Substitutions in a minibinder against a Mesorhizobium protein

The starting design is a 78-residue minibinder that rests its first and third helices against a dATP/dGTP diphosphohydrolase N-terminal domain-containing protein from Mesorhizobium. All structures, and all gains, losses and neutral effects, are computed estimates rather than measurements.

Target sequence: MPEFTIETTYRLPVFRHATYSADTPEAACRLAVEDKDWSGQREDYESSGETYVTGIWEGADAAYRGQAIGVPRHFGEAVQRKAAHLELMLGLLKIMVGDAKARRATAPEWLAKSEWAIALGEAILDSARGPDEPAADGGDPDARDH

Starting binder sequence: SKFNMPPALRFFIYALGNSDDKDEVLESFAKYLDAFKRDIEENADKMSDYELEFMKSELANGQSFLESGQKYVKERNQ

On binder helix 1, I13 lies against target L88, G91, L92 and W110, while R10 pairs with target E87 and N18 hydrogen bonds to target K94. On helix 3, F54 meets target R73 and P134, F65 meets K113 and W116, and Y72 meets I95. Binder E58, K71 and R76 form salt bridges with target R73, E109 and D99, respectively.

All substitutions are in the binder. Each design is made from and compared with the baseline, the best design so far, which is initially the starting design.

When introduced into this binder, E51L+E58K is predicted to impair binding severely. Beforehand, E51 grazes the target loop from Q67 to G70, and E58 pairs with target R73. The variant cannot be placed reliably. A lysine facing R73 would turn attraction into repulsion, a plausible cause, although E51L may contribute.

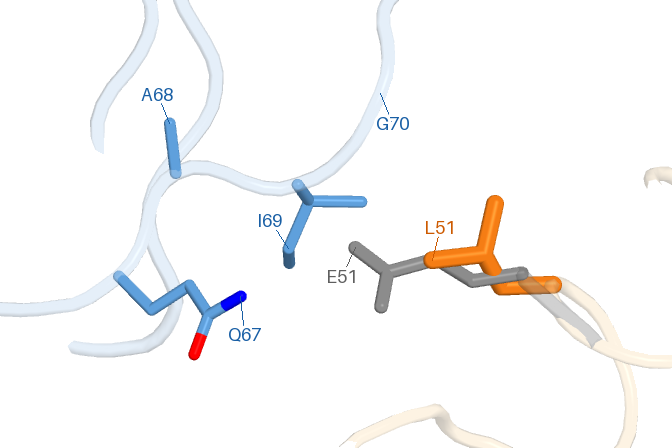
E51L is overlaid on the earlier pose near target Q67 to G70, with the old side chain gray, the new one orange and target residues blue. These views use one predicted model apiece and draw its polar contacts as dashes; a bond that most other predictions lack is treated as absent in the text.

Given S64Q+F65Q, the design is expected to fall far short of the baseline in binding. S64 ordinarily hydrogen bonds to target K113, and F65 lies against K113 and W116. No dependable arrangement emerges for the variant, but polar glutamine is probably a poor replacement for a ring beside tryptophan.

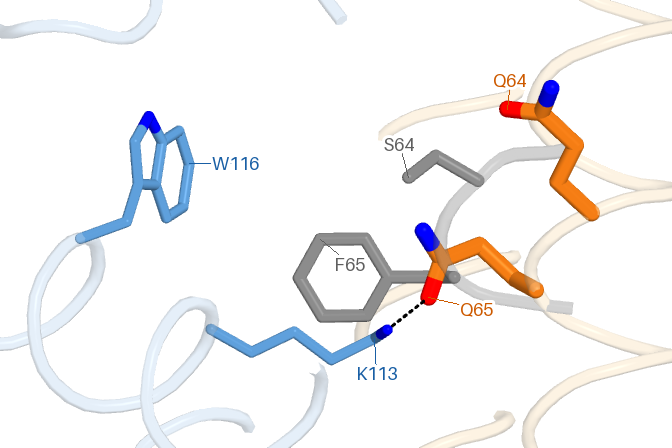
S64Q+F65Q is shown with target K113 and W116.

The predicted affinity of F54L+S57R is higher than that of the baseline, and both substitutions are carried forward. L54 keeps the contacts with target R73 and P134 and adds E133, while R57 reaches P134 where serine had no lasting contact. Binder Y50 also engages E133 and P134, and binder L9 meets target W116. Together, the smaller hydrophobe and longer arginine seem to fit this target loop better.

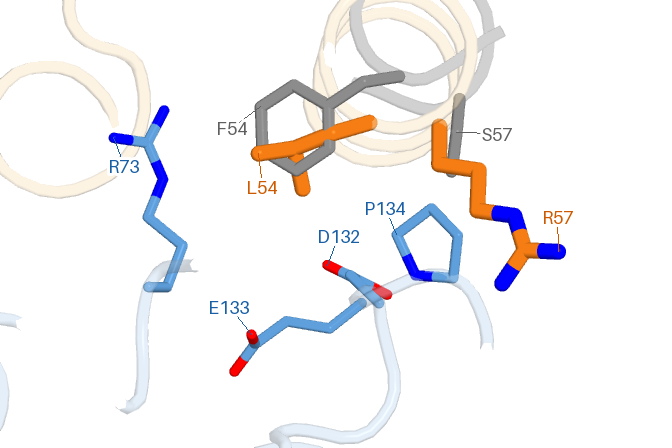
F54L+S57R is shown with target R73, D132, E133 and P134.

Note that F65M+Y72Q is expected to weaken the complex greatly. In the baseline both rings touch target W110, with F65 also against K113 and W116 and Y72 against I95. The variant's position is uncertain, but removing two aromatics from one hydrophobic surface may leave it poorly covered.

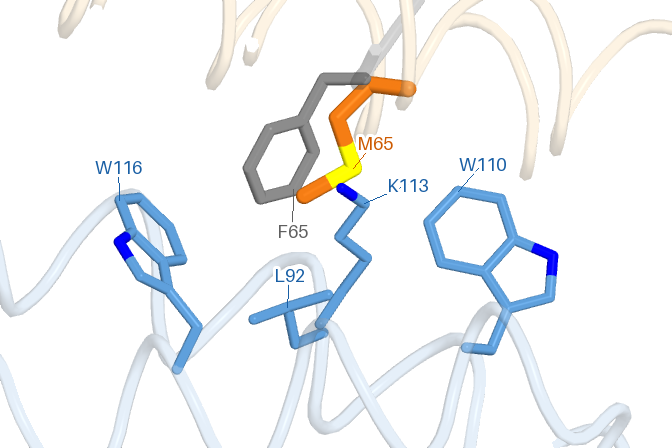
F65M is shown with target L92, W110, K113 and W116.

In the modelled complex, E51R+N61H binds far less favorably than the baseline. Beforehand, E51 rests on target G70, and N61 contacts target W116 and hydrogen bonds to D132. Without a trustworthy structure of the variant, the contacts cannot say whether the charge reversal or the bulkier histidine matters more.

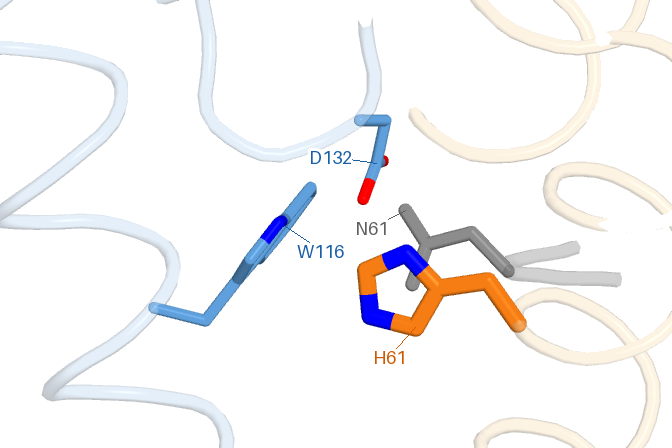
N61H is shown with target W116 and D132.

When introduced into the baseline, I13V+Y14W has essentially no predicted effect on binding, and neither substitution is kept. The shorter valine retains target L88, G91 and L92 but loses W110. W14 only skims target E87, L90 and G91, whereas tyrosine lay against L90. Preserving most of the hydrophobic contact at position 13 may suffice.

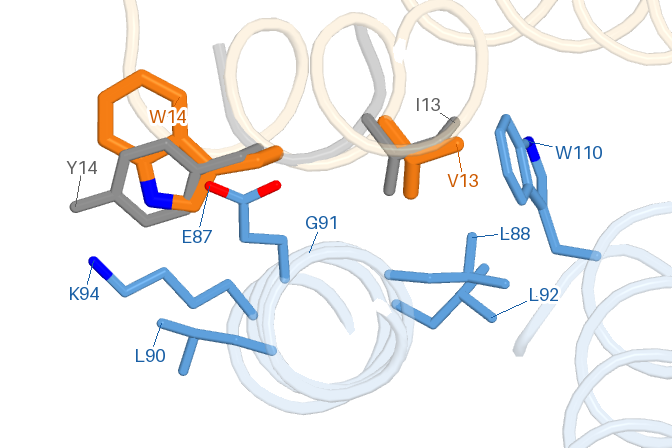
I13V+Y14W is shown with target E87, L88, L90, G91, L92 and W110.

Given R10G+K46N, the design is expected to surpass the baseline in binding by a wide margin, and it becomes the new baseline. R10, by now lying against target A84 and L88 without its salt bridge, gives way to a glycine that hardly meets the target. Loop residue N46 keeps a backbone hydrogen bond to target Q67 and adds packing there. Binder N18 loses its packing against target K94, and binder N61 its bond to D132. These contacts do not readily explain the gain, though removing a bulky arginine may ease crowding between the helices.

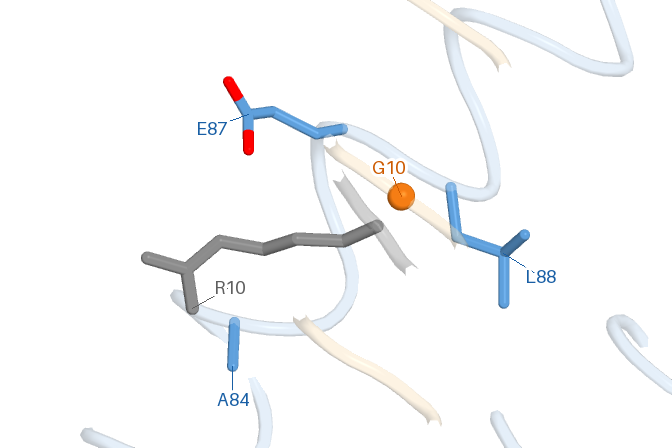
R10G is shown with target A84, E87 and L88.

The computed affinity of G10D+Y50F is far lower than that of the baseline, and its binding geometry is unresolved. G10 sits near target E87 and L88, where a carboxylate would face a like charge and a nonpolar side chain. Y50 lies against target P72 and P134 and hydrogen bonds to E133, a bond the phenylalanine ring cannot make. Either change could be responsible.

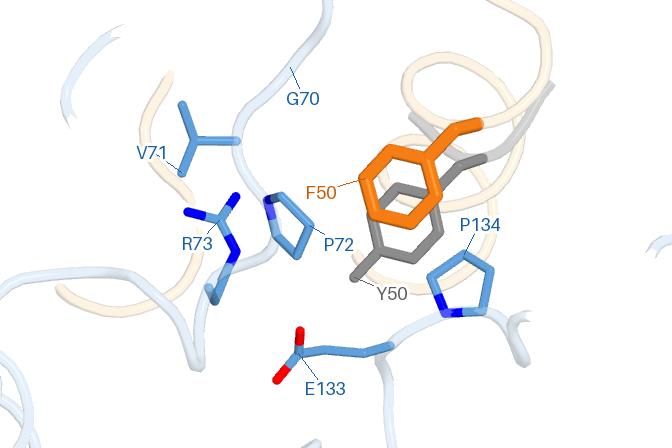
Y50F is shown with target P72, R73, E133 and P134.

F11K+N18S is expected to strengthen the complex, and both substitutions join the baseline. Position 11 only brushes target E87 before and after, and serine preserves the hydrogen bond to target K94. Elsewhere, binder N4 bonds to target R73, Y14 meets target E87, and L16 meets target W110. Lysine may suit the acidic neighborhood, or the pair may let helix 1 settle more closely.

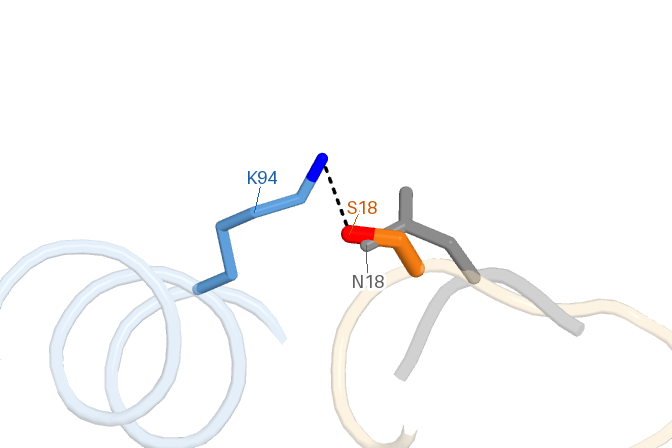
N18S is shown with target K94.

In the computed complex, L9F+R76G binds less favorably than the baseline. L9 spans target L88 and W116, whereas F9 keeps only W116. G76 gives up the salt bridge with target D99 and the contact with like-charged R104. Binder N4, Y14 and F65 also lose contacts, so a poorer fit at position 9 and a lost charge pair may both count.

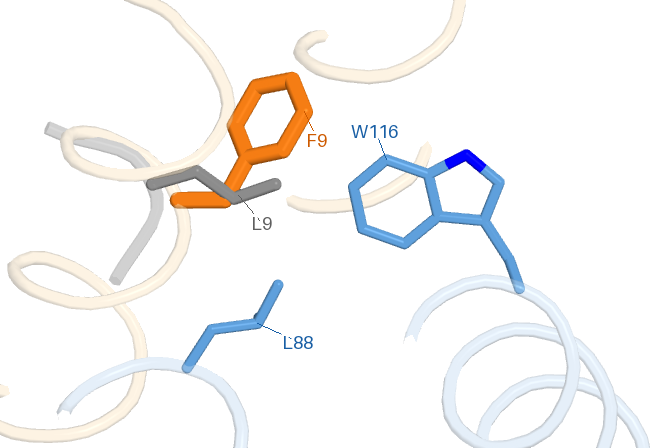
L9F is shown with target L88 and W116.

When introduced into the baseline, S68Y+G69Y is predicted to impair binding. Y68 spreads over target A107, E109, W110 and K113 but lacks serine's hydrogen bond to K113. Y69 reaches target I95 and W110, where glycine made little contact, and binder Y72 gains target D99. However, binder I13 and L16 both lose W110, suggesting that the added rings displace useful packing.

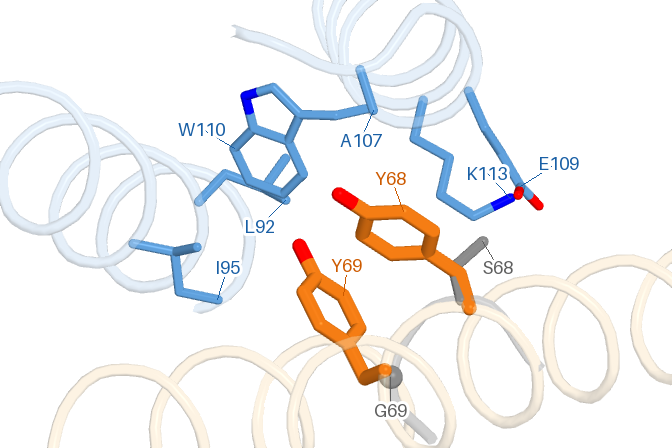
S68Y+G69Y is shown with target I95, A107, E109, W110 and K113.

Given N46K+N61Q, the design is expected to roughly equal the baseline in binding, and it is not retained. K46 loses the backbone hydrogen bond to target Q67, while Q61 rests on target W116 as asparagine did. Since lysine returns to position 46 at little apparent cost, R10G probably supplied most of the gain from R10G+K46N, although N61Q prevents a clean comparison.

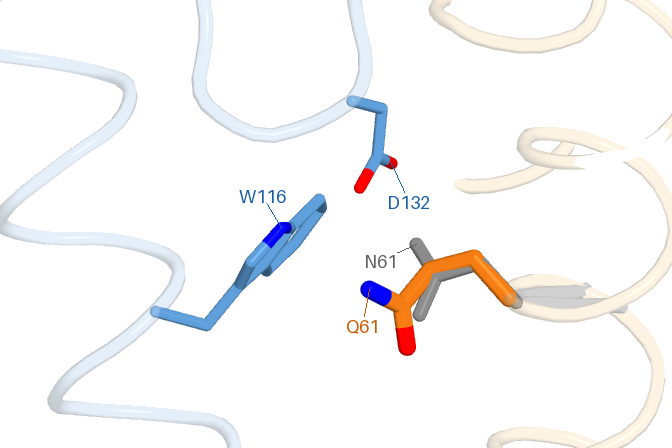
N61Q is shown with target W116 and D132.

For N4D+P6W, predicted affinity is lower than that of the baseline. D4 loses the hydrogen bond to target R73 and scarcely touches it, despite the complementary charge. W6 leaves proline's place against R73 for target W116, L120 and D132. The new contacts apparently do not repay the loosened hold on R73.

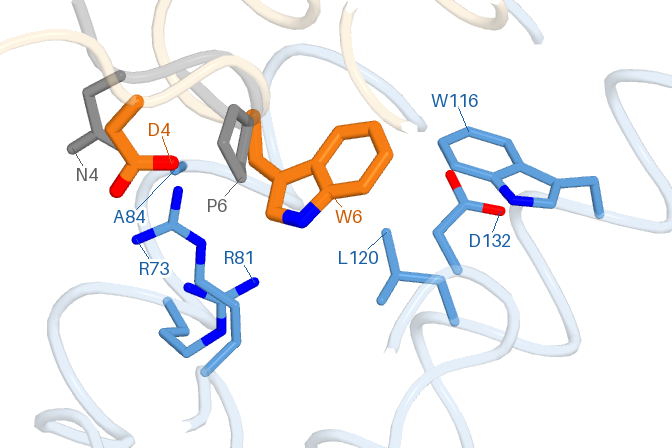
N4D+P6W is shown with target R73, W116, L120 and D132.

Note that G10A+M55R is expected to leave the strength of the complex about unchanged, so the baseline stands. A10 adds packing against target A84, E87 and L88, but binder P7 and L9 lose A84 and L88, respectively, which may be an even trade. M55 only grazed target R73, and R55 has no persistent partner.

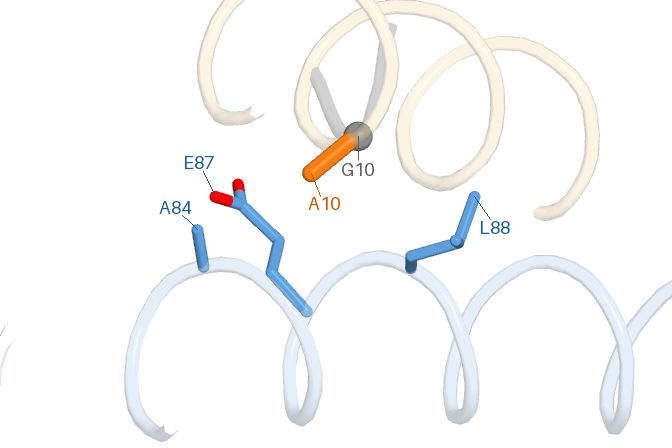
G10A is shown with target A84, E87 and L88.

In models of the complex, R57K+N61F binds less favorably than the baseline. Lysine keeps the charge but largely loses arginine's contact with target P134, and binder L54 slips from target E133. F61 still meets target W116. Looser packing on the loop is a possible cause, though a cost from phenylalanine cannot be excluded.

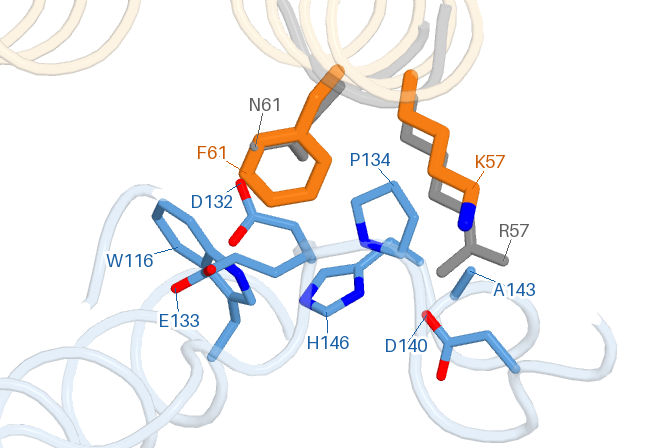
R57K+N61F is shown with target W116, D132, E133 and P134.

When introduced together, N4Q+L9W is predicted to impair binding. Q4 loses the hydrogen bond to target R73, W9 keeps target W116 but not L88, and binder P7, I13 and Y14 each give up a contact. As with L9F, a ring at position 9 seems to disturb helix 1, although neither ring is tested alone.

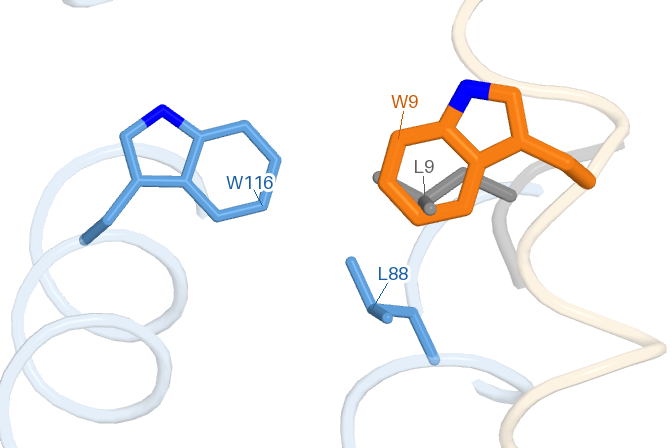
L9W is shown with target L88 and W116.

Given E53V+F65Y, the design is expected to bind about as well as the baseline, which remains in place. V53 touches target P134 as glutamate did. Y65 keeps target W110 and K113 and exchanges W116 for L88. Binder S48 gains target I69 and G70, while binder N4, P7 and L9 lose contacts. Retaining an aromatic ring at position 65 may explain the tolerance.

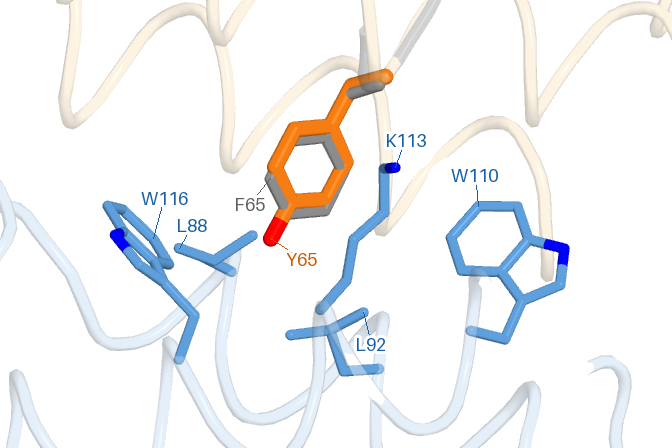
F65Y is shown with target L88, L92, W110, K113 and W116.

The modelled affinity of P7E+N61Q is about the same as that of the baseline, and the pair is not carried forward. E7 largely loses proline's contact with target A84, while Q61 again keeps target W116. A new hydrogen bond from binder E51 to the target G70 backbone may offset the one lost between binder N4 and target R73.

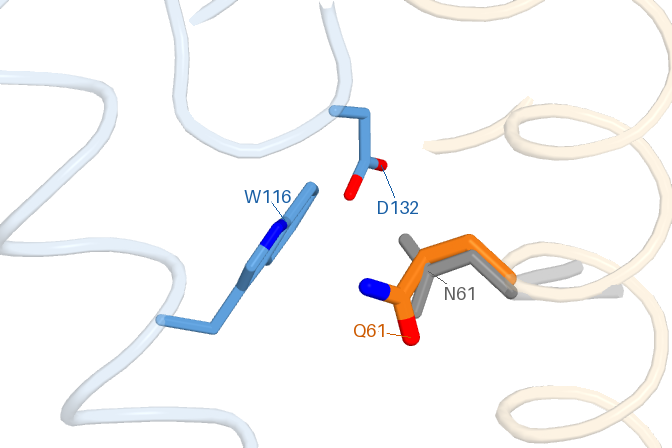
N61Q is shown beside target W116 and D132.

L54M+F65V is expected to weaken the complex sharply. M54 keeps target P134 but loses R73 and E133, and V65 keeps target K113 but loses W110 and W116. Binder L9, I13 and S68 also lose interactions, although R57 gains a bond to the target E133 backbone. Valine is probably too short to reach the tryptophans, and methionine may add to the loss.

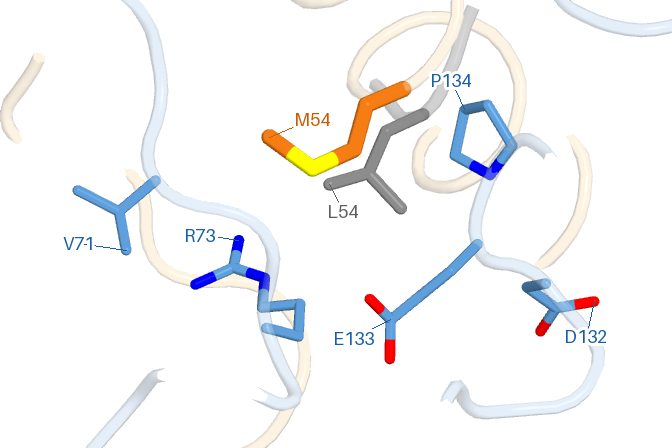
L54M is shown with target V71, R73, D132, E133 and P134.

The best design of the series carries R10G+F11K+N18S+K46N+F54L+S57R. It is predicted to bind far better than the starting design, and its interface is modelled with confidence.

Final binder sequence: SKFNMPPALGKFIYALGSSDDKDEVLESFAKYLDAFKRDIEENADNMSDYELELMKRELANGQSFLESGQKYVKERNQ

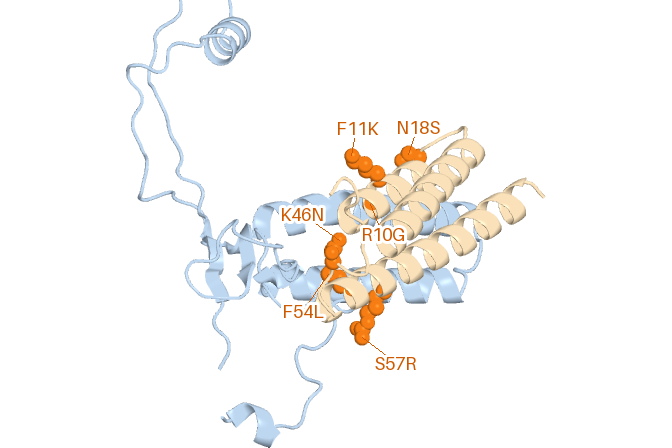
The whole final complex is shown with the target pale blue, the binder pale orange and side chains that differ from the start as orange spheres.

The predictions favor a binder that covers the target's hydrophobic surface at L88, L92, I95, W110 and W116, using aliphatic side chains at positions 9, 13 and 16 and aromatic rings at 65 and 72. Position 10 does best when small, as glycine or alanine, and position 61 accepts either asparagine or glutamine. Against the target loop at E133 and P134, the favored set is Y50, L54 and R57. Around these patches, the preferred design places hydrogen bonds from N4 to target R73, S18 to target K94, and S64 and S68 to target K113, with salt bridges from E58, K71 and R76 to target R73, E109 and D99.

Because the substitutions come in pairs, individual preferences remain inferences. With that limit, the predictions argue against losing the ring at binder position 65, adding rings at 6, 9, 68 or 69, and stripping the polar groups from Y50 or R76. They also disfavor a positive charge at 58, facing target R73, and a negative charge at 10, beside target E87.